Side-chain changes in an antibody against a DUF1798 protein

The target is a DUF1798 domain-containing protein from Bacillales: MQLIDKTYQLIEECDACLHRFQEMRRLDKEPDFFQEVKPHVDEVHTRIHEWQQQSTNWIKSTYPKNLYVQQIDHAADAMEQFVVQSFFKGTSKKRFIQSIQSAQYTLKLLATKIEEGEDGA

The starting binder is an antibody Fv: VH: QVQLVQSGAEVKKPGSSVKVSCKASGGTLDDAFIHWVRQAPGQGLEYLGYILPELDFKNYNEKFKGRVTITADKSTSTAYMELSSLRSEDTAVYYCARVSIGSGIDEGFYWGQGTMVTVSS VL: DVVMTQSPLSLPVTLGQPASISCRSSQSLVSSTGYTYLYWFQQRPGQSPRRLIYKASNRASGVPDRFSGSGSGTDFTLKISRVEAEDVGVYYCMQNIQAPLTFGQGTKLEIK

The predicted pose of the binder on its target:
Amino acid sequence: MQLIDKTYQLIEECDACLHRFQEMRRLDKEPDFFQEVKPHVDEVHTRIHEWQQQSTNWIKSTYPKNLYVQQIDHAADAMEQFVVQSFFKGTSKKRFIQSIQSAQYTLKLLATKIEEGEDGA
Amino acid sequence: QVQLVQSGAEVKKPGSSVKVSCKASGGTLDDAFIHWVRQAPGQGLEYLGYILPELDFKNYNEKFKGRVTITADKSTSTAYMELSSLRSEDTAVYYCARVSIGSGIDEGFYWGQGTMVTVSS
Amino acid sequence: DVVMTQSPLSLPVTLGQPASISCRSSQSLVSSTGYTYLYWFQQRPGQSPRRLIYKASNRASGVPDRFSGSGSGTDFTLKISRVEAEDVGVYYCMQNIQAPLTFGQGTKLEIK
Repeated sequence: MQLIDKTYQLIEECDACLHRFQEMRRLDKEPDFFQEVKPHVDEVHTRIHEWQQQSTNWIKSTYPKNLYVQQIDHAADAMEQFVVQSFFKGTSKKRFIQSIQSAQYTLKLLATKIEEGEDGA
Repeated sequence: QVQLVQSGAEVKKPGSSVKVSCKASGGTLDDAFIHWVRQAPGQGLEYLGYILPELDFKNYNEKFKGRVTITADKSTSTAYMELSSLRSEDTAVYYCARVSIGSGIDEGFYWGQGTMVTVSS
Repeated sequence: DVVMTQSPLSLPVTLGQPASISCRSSQSLVSSTGYTYLYWFQQRPGQSPRRLIYKASNRASGVPDRFSGSGSGTDFTLKISRVEAEDVGVYYCMQNIQAPLTFGQGTKLEIK
């Protein structure tokens, strides 16, 4: 899977995290850790790690303007945390939403930079 | 590298309680599950339960029916397991084990050194 | 509860020879996302358990390449290609697909 596709998949996961959080609160629901949380989190954490490595390599080889490895690292760390948090109704709503918005911004910026390079080729 | 340091050995009378501590050294509890497992002398491993300290999310093995209580103090990076109404068959080494969120990335369990609890009259 | 059954329970082995340990679960350990939640631990005499294999076939960091895990669904194998003296101890499989976590009975590996 190409880096651009991985990036769009994570943008979709960010939206899914927000929706899941809202549903868990609306339904006053407790997650089944072993059947719901762990299988999903394991899959998403693997995708984040692969995306982070590939994004870092891409930045170091292409030198995009105004996009730095530190932003990739920050977004990866945030996503690892909020994908877990999205299952739990007790998560602080304000900080959770702000964390998702920040990570999505970085993901969309990366996608834009990748697509600019493709168009310029 | 995060290490788990457990409290010292204890000798207890039947009917009393024991509280074993498990301190994370070189890290925090915010990104990890702490599992509790015991091993009676010459026997295999038996699961007690877990806590995710960041969200105070916990689960207990039903076998212990309210005799086990698992807690954590995030300010001291310490998890606790309390077993009440002790019996001679509770004599065992009690282990804590750390698993990062998304355990596949963390390669599984890091075990503490164990705490021997002896229940005798 | 998921029942984990190991065989053999006692495994005397000649140094330098291969060893094989079987673990069977009472139900599939494969999650809805395709991960297999089967783990192997080694417990040397007088020590706490140490991770060997995670998710059926992945060696943990610092584990020699003579250790390998295989299997899927309900049947799993831990292999040691050439047994060394430091491999003496008890080996446990564990499932992490559902609560409570459950372990096999253990296989005691000894040098004959």

The site is mostly helical. The antibody's light chain meets target Phe34 and a largely charged stretch of Lys38, Pro39, Asp42 and Glu43, while its heavy chain covers the target's hydrophobic Phe33, Val84 and Phe88. Numbering runs sequentially along each chain, following no antibody scheme.

All structures and outcomes here are a model's predictions, plausible but unconfirmed by measurement. Each design is compared with the best so far, the parent.

1. Light-chain Tyr37 rests against target Lys38 and hydrogen-bonds to Asp42. Does changing Tyr37 to Asp improve, impair or maintain binding? It likely impairs it, so the parent stays. The antibody cannot be placed reliably, but losing the ring and bringing a negative charge near Asp42 are plausible causes.

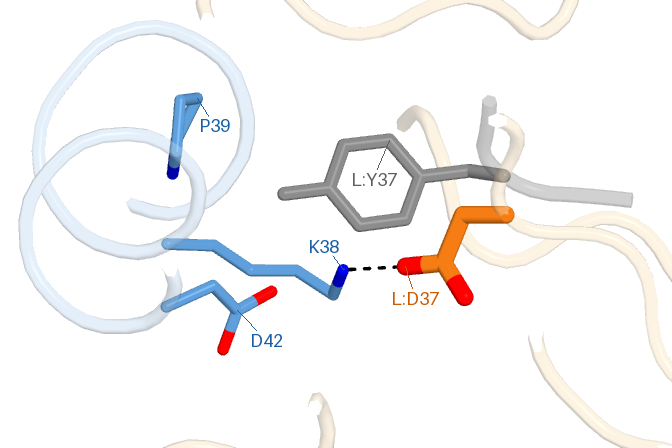
Light-chain Tyr37 (gray) to Asp (orange), with target Lys38, Pro39 and Asp42 in blue. The close-ups each come from a single predicted structure, whose polar contacts are dashed; only those that persist from model to model count as bonds in the text.

2. Light-chain Asn96 hydrogen-bonds to target Lys38 through both backbone and side chain. Is Asn96 to Gln good or bad news for binding? Very good news, by prediction, and this becomes the parent. Gln96 gives up those bonds and lies against target Phe34. Its extra methylene may let the amide fit this spot more comfortably.

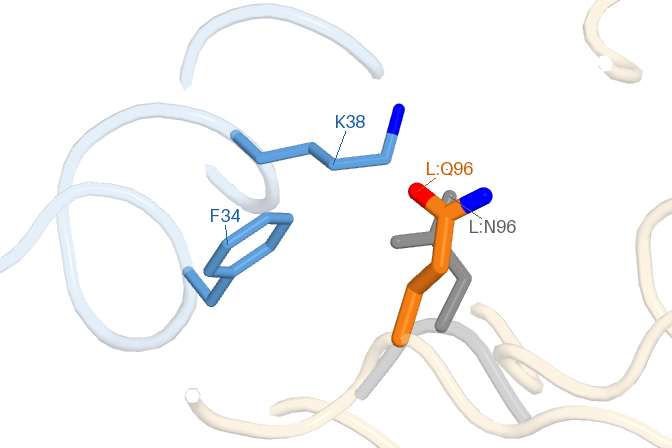
Light-chain Asn96 to Gln, with target Phe34 and Lys38.

3. Heavy-chain Phe57 touches target Glu30, Pro31 and Phe88, while light-chain Thr33 touches target Glu43 and hydrogen-bonds to the Pro39 backbone. What is the verdict on Phe57 to Leu with Thr33 to Lys: tighter, looser or the same? Predicted binding is about the same, and neither is kept. Leu57 retains only Phe88, and Lys33 trades the backbone bond for a salt bridge to Glu43. Contacts also shift elsewhere, and gains may offset losses.

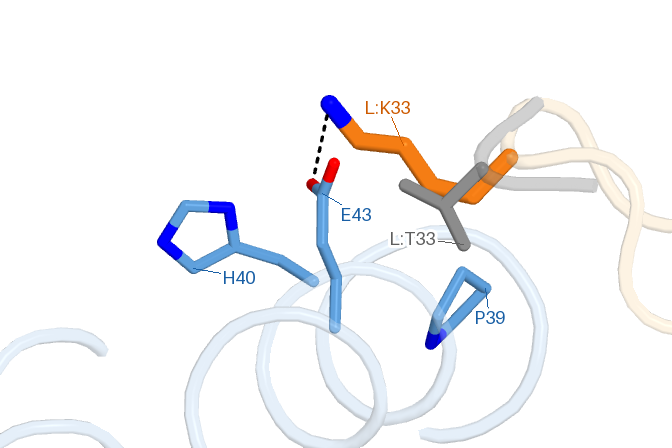
Light-chain Thr33 to Lys, with target Pro39, His40 and Glu43.

4. Heavy-chain Glu54 only grazes target Gln85. Would ordering Glu54 to Asp give us a better binder? No, an equivalent one is expected, and the parent stands. The shorter acid makes no lasting contact, but there seems little here to lose.

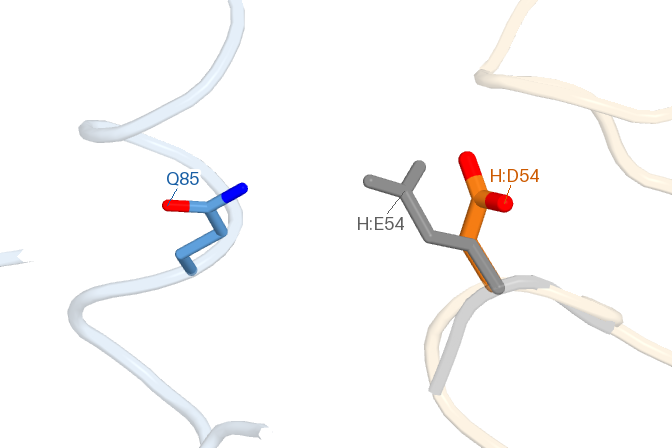
Heavy-chain Glu54 to Asp, with target Gln85.

5. Take heavy-chain Glu54 again, near target Gln85, along with heavy-chain Phe57 on target Glu30, Pro31 and Phe88. Does Glu54 to Arg with Phe57 to Lys raise, lower or preserve binding? It lowers predicted binding, and both are dropped. Arg54 still hardly reaches Gln85, while Lys57 forms a salt bridge with Glu30 but leaves Pro31 and Phe88. The charge pair may not repay the lost packing, though either change could be responsible.

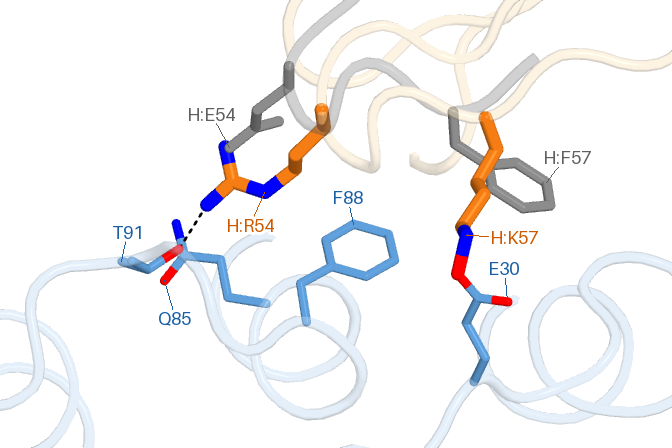
Heavy-chain Glu54 to Arg and Phe57 to Lys, with the parent overlaid on the new pose beside target Glu30, Gln85 and Phe88.

6. Heavy-chain Leu55 leans on target Phe88. Would you estimate that Leu55 to Val improves, impairs or maintains binding? It likely maintains it, so Leu55 remains. Valine keeps Phe88 and adds target Gly90 and Thr91, and heavy-chain Glu54 gains a hydrogen bond to target Gln85. These additions bring no evident benefit.

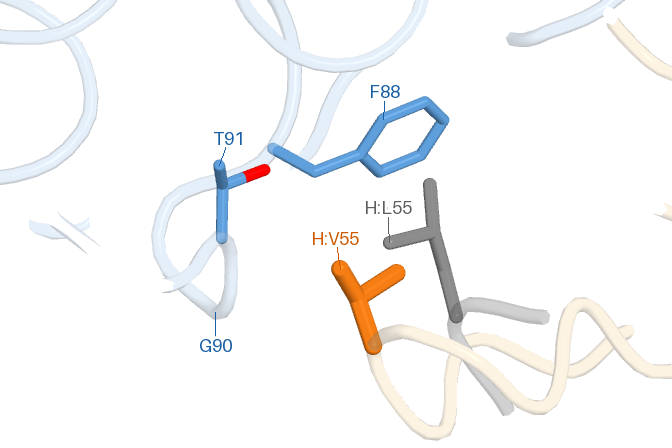
Heavy-chain Leu55 to Val, with target Phe88, Gly90 and Thr91.

7. Light-chain Tyr35 lies across target Asp42 and Glu43 and hydrogen-bonds to Thr46. May I ask what news Tyr35 to Phe brings for binding? Good news, in the model, and it is carried forward. The ring keeps its packing without the hydroxyl, while light-chain Gln98 replaces the light-chain Ile97 backbone in bonding to target Gln35. Perhaps the hydroxyl's bond does not repay the cost of taking it out of water.

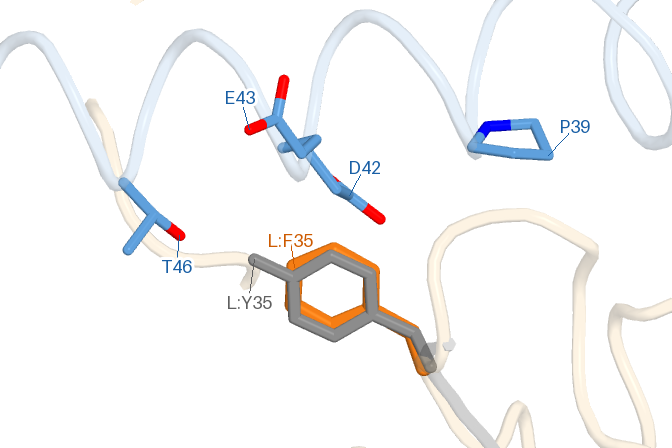
Light-chain Tyr35 to Phe, with target Asp42, Glu43 and Thr46.

8. Light-chain Gln96 sits against target Phe34. Your verdict on Gln96 to Asp: tighter, looser or the same? Looser, as computed, so Gln96 stays. Asp96 still touches Phe34 and gains both a backbone hydrogen bond and a salt bridge to target Lys38, but heavy-chain Phe57 loses target Glu30 and Pro31. The cost of burying a charge, or that distant loss, may outweigh the new bonds.

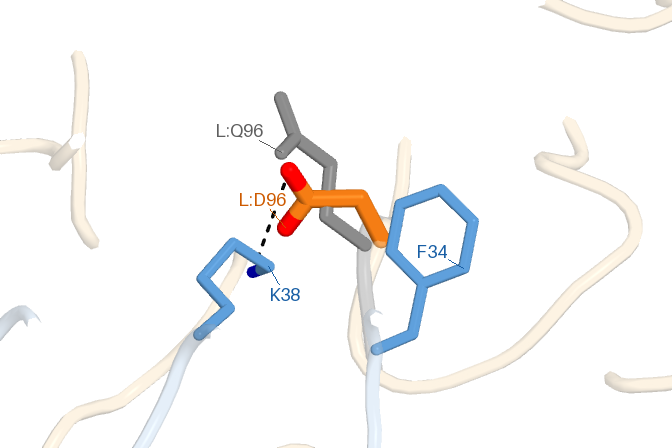
Light-chain Gln96 to Asp, with target Phe34 and Lys38.

9. Light-chain Phe35 covers target Asp42 and Glu43. Does Phe35 to His raise, lower or preserve binding? It is predicted to lower it, and the parent is retained. Histidine touches both acids and hydrogen-bonds to the backbone and side chain of Glu43. As with tyrosine, polar atoms here may cost more in lost hydration than their bonds return.

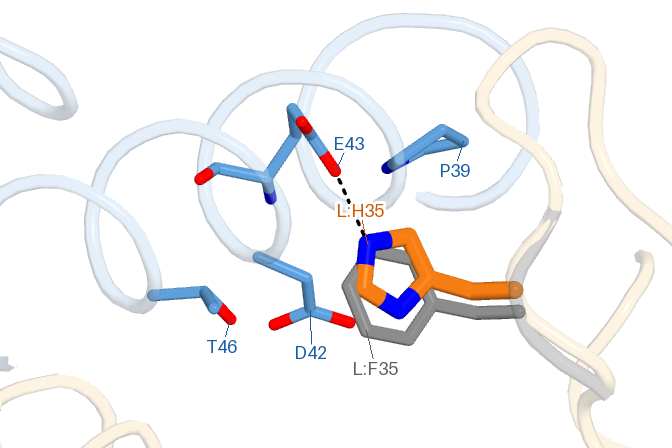
Light-chain Phe35 to His, with target Asp42, Glu43 and Thr46.

10. Heavy-chain Asp31 scarcely reaches target Gln81, and light-chain Phe35 rests on target Asp42 and Glu43. Does Asp31 to Asn with Phe35 to Leu improve, impair or maintain binding? It likely impairs it severely, and neither is kept. Asn31 settles against Gln81, but Leu35 only brushes Asp42, and light-chain Thr33 loses its Glu43 contact and its bond to target Pro39. The flat ring may brace this loop, although the paired changes leave the blame uncertain.

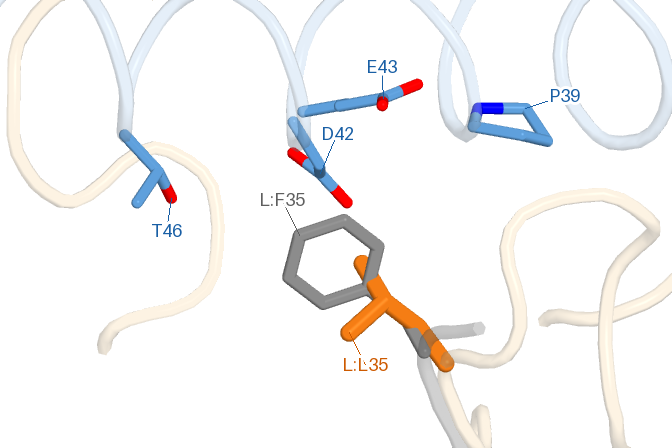
Light-chain Phe35 to Leu, with target Pro39, Asp42 and Glu43.

11. Light-chain Tyr37 contacts target Lys38 and Pro39 and bonds to Asp42, while light-chain Ala99 touches target Phe34. Is Tyr37 to Pro with Ala99 to Ser good or bad news? Very bad news for predicted binding, so the parent stands. No dependable arrangement of the complex emerges. Proline removes the ring and hydroxyl and may distort the backbone, but serine could also contribute.

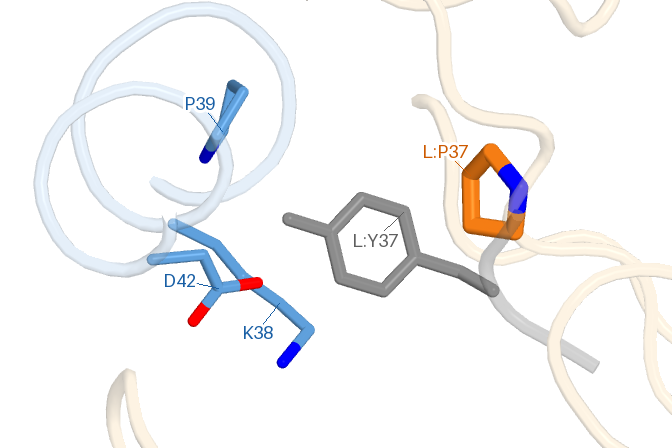
Light-chain Tyr37 to Pro, with target Lys38, Pro39 and Asp42.

12. Return to light-chain Gln96, on target Phe34. Would ordering Gln96 to Trp give us a better binder? No, a far worse one is expected, and it is set aside. Trp96 touches target Phe34 and Lys38, with a backbone bond to the latter. However, heavy-chain Leu52 loses target Phe88, and heavy-chain Phe57 loses target Glu30 and Pro31. The bulky ring may shift how the antibody sits.

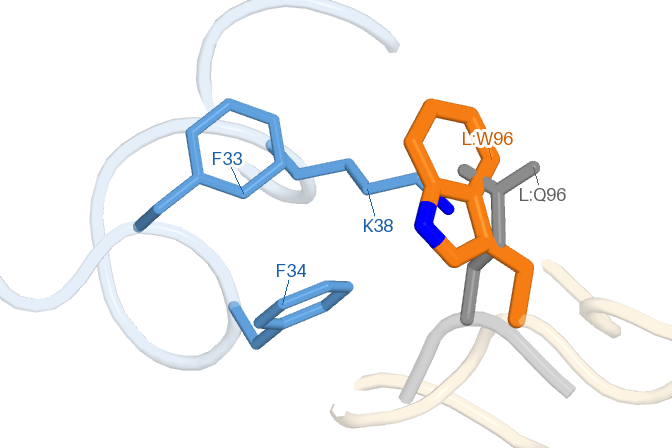
Light-chain Gln96 to Trp, with target Phe33, Phe34 and Lys38.

13. Heavy-chain Leu55 now touches target Phe88 and Thr91. Does Leu55 to Glu raise, lower or preserve binding? It roughly preserves modelled binding, and the parent is unchanged. Glu55 stays against Phe88 and hydrogen-bonds to Thr91, suggesting a position open enough to tolerate a charge.

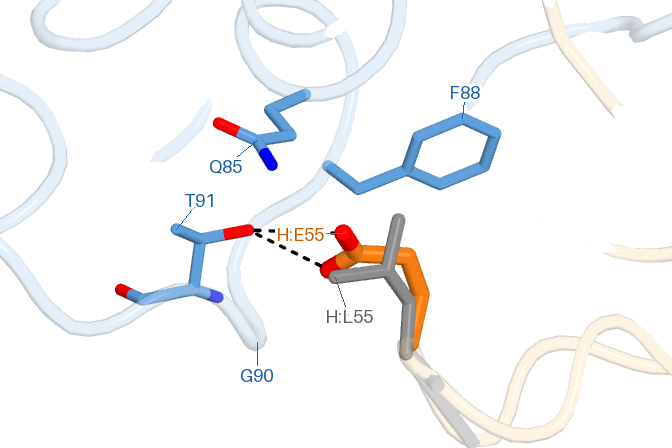
Heavy-chain Leu55 to Glu, with target Phe88 and Thr91.

14. Heavy-chain Leu55 rests on target Phe88 and Thr91, and heavy-chain Gly102 just skims target His45 and Glu80. How would you judge Leu55 to Phe with Gly102 to Tyr: tighter, looser or the same? Tighter, by prediction, and both enter the parent. Phe55 spans target Val84, Gln85 and Phe88, while Tyr102 lies on target Gln81 and Val84 and hydrogen-bonds to Gln85. Heavy-chain Ile101 gives up Val84. The rings probably cover this helix more fully, though neither can be credited alone.

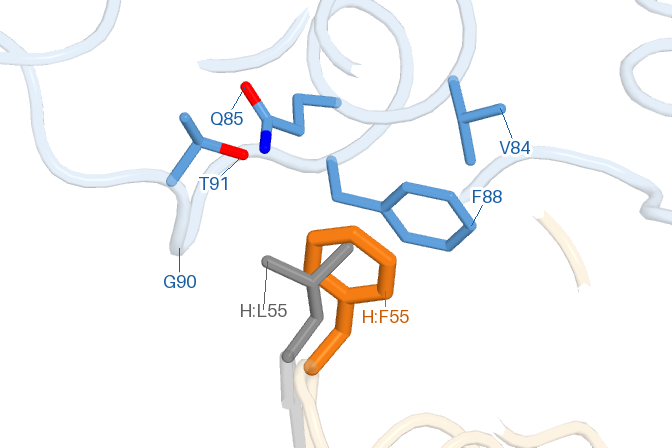
Heavy-chain Leu55 to Phe, with target Val84, Gln85 and Phe88.

15. Light-chain Gln96 contacts target Phe34, and light-chain Ile97 lightly brushes target Phe34 and Gln35. Does Gln96 to Val with Ile97 to Leu raise, lower or preserve binding? It lowers predicted binding, so both are declined. Val96 keeps Phe34, and the Leu97 backbone hydrogen-bonds to Gln35. These contacts do not explain the loss.

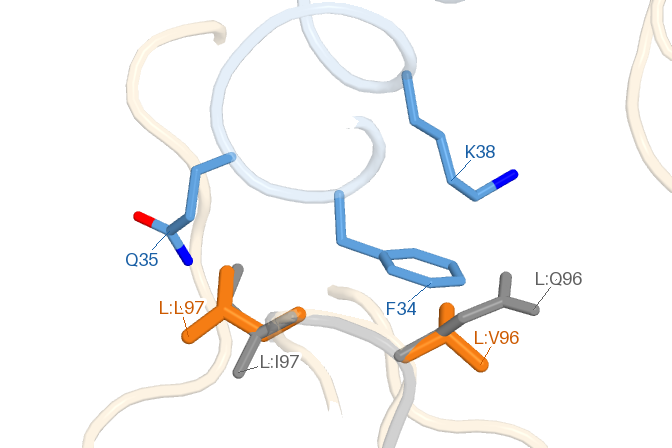
Light-chain Gln96 to Val and Ile97 to Leu, with target Phe34, Gln35 and Lys38.

The best overall is design 14, predicted to bind far better than the start. It carries light-chain Asn96 to Gln and Tyr35 to Phe, with heavy-chain Leu55 to Phe and Gly102 to Tyr.

Its sequence is: VH: QVQLVQSGAEVKKPGSSVKVSCKASGGTLDDAFIHWVRQAPGQGLEYLGYILPEFDFKNYNEKFKGRVTITADKSTSTAYMELSSLRSEDTAVYYCARVSIYSGIDEGFYWGQGTMVTVSS VL: DVVMTQSPLSLPVTLGQPASISCRSSQSLVSSTGFTYLYWFQQRPGQSPRRLIYKASNRASGVPDRFSGSGSGTDFTLKISRVEAEDVGVYYCMQQIQAPLTFGQGTKLEIK

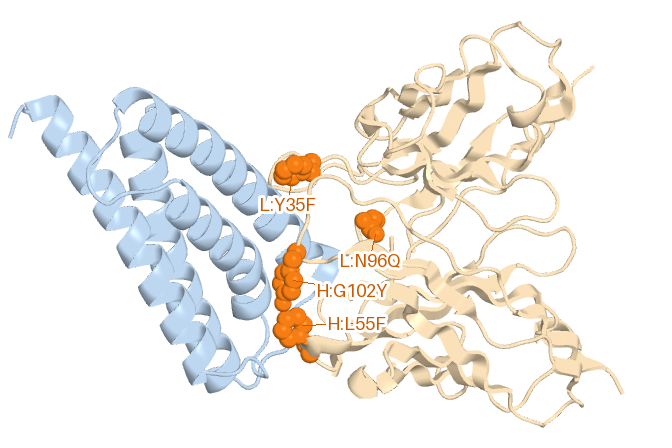
The final complex, with the target pale blue, the antibody pale orange and side chains that differ from the start as orange spheres.

So what does this target want? Along its charged stretch, the predictions favor aromatic rings: light-chain Phe35 over target Asp42 and Glu43, and light-chain Tyr37 hydrogen-bonded to Asp42, which also pairs with light-chain Lys55. Beside target Phe34 they favor glutamine at light-chain 96 over asparagine, aspartate and tryptophan, with light-chain Ala99 and Leu101 sharing that ring.

On the hydrophobic side, they favor heavy-chain Phe55 and Tyr102 together around target Val84 and Gln85, while heavy-chain Leu52 and Phe57 help cover target Phe88. Heavy-chain 55 is fairly tolerant, accepting valine or glutamate in place of leucine.

The predictions argue against removing the ring at light-chain 37, using a polar ring at light-chain 35, or putting an acid or great bulk at light-chain 96. Leucine at light-chain 35 and lysine at heavy-chain 57 are also suspect, though each appears only alongside another change. At this site, an added hydrogen bond or salt bridge is by itself a poor guide to predicted binding.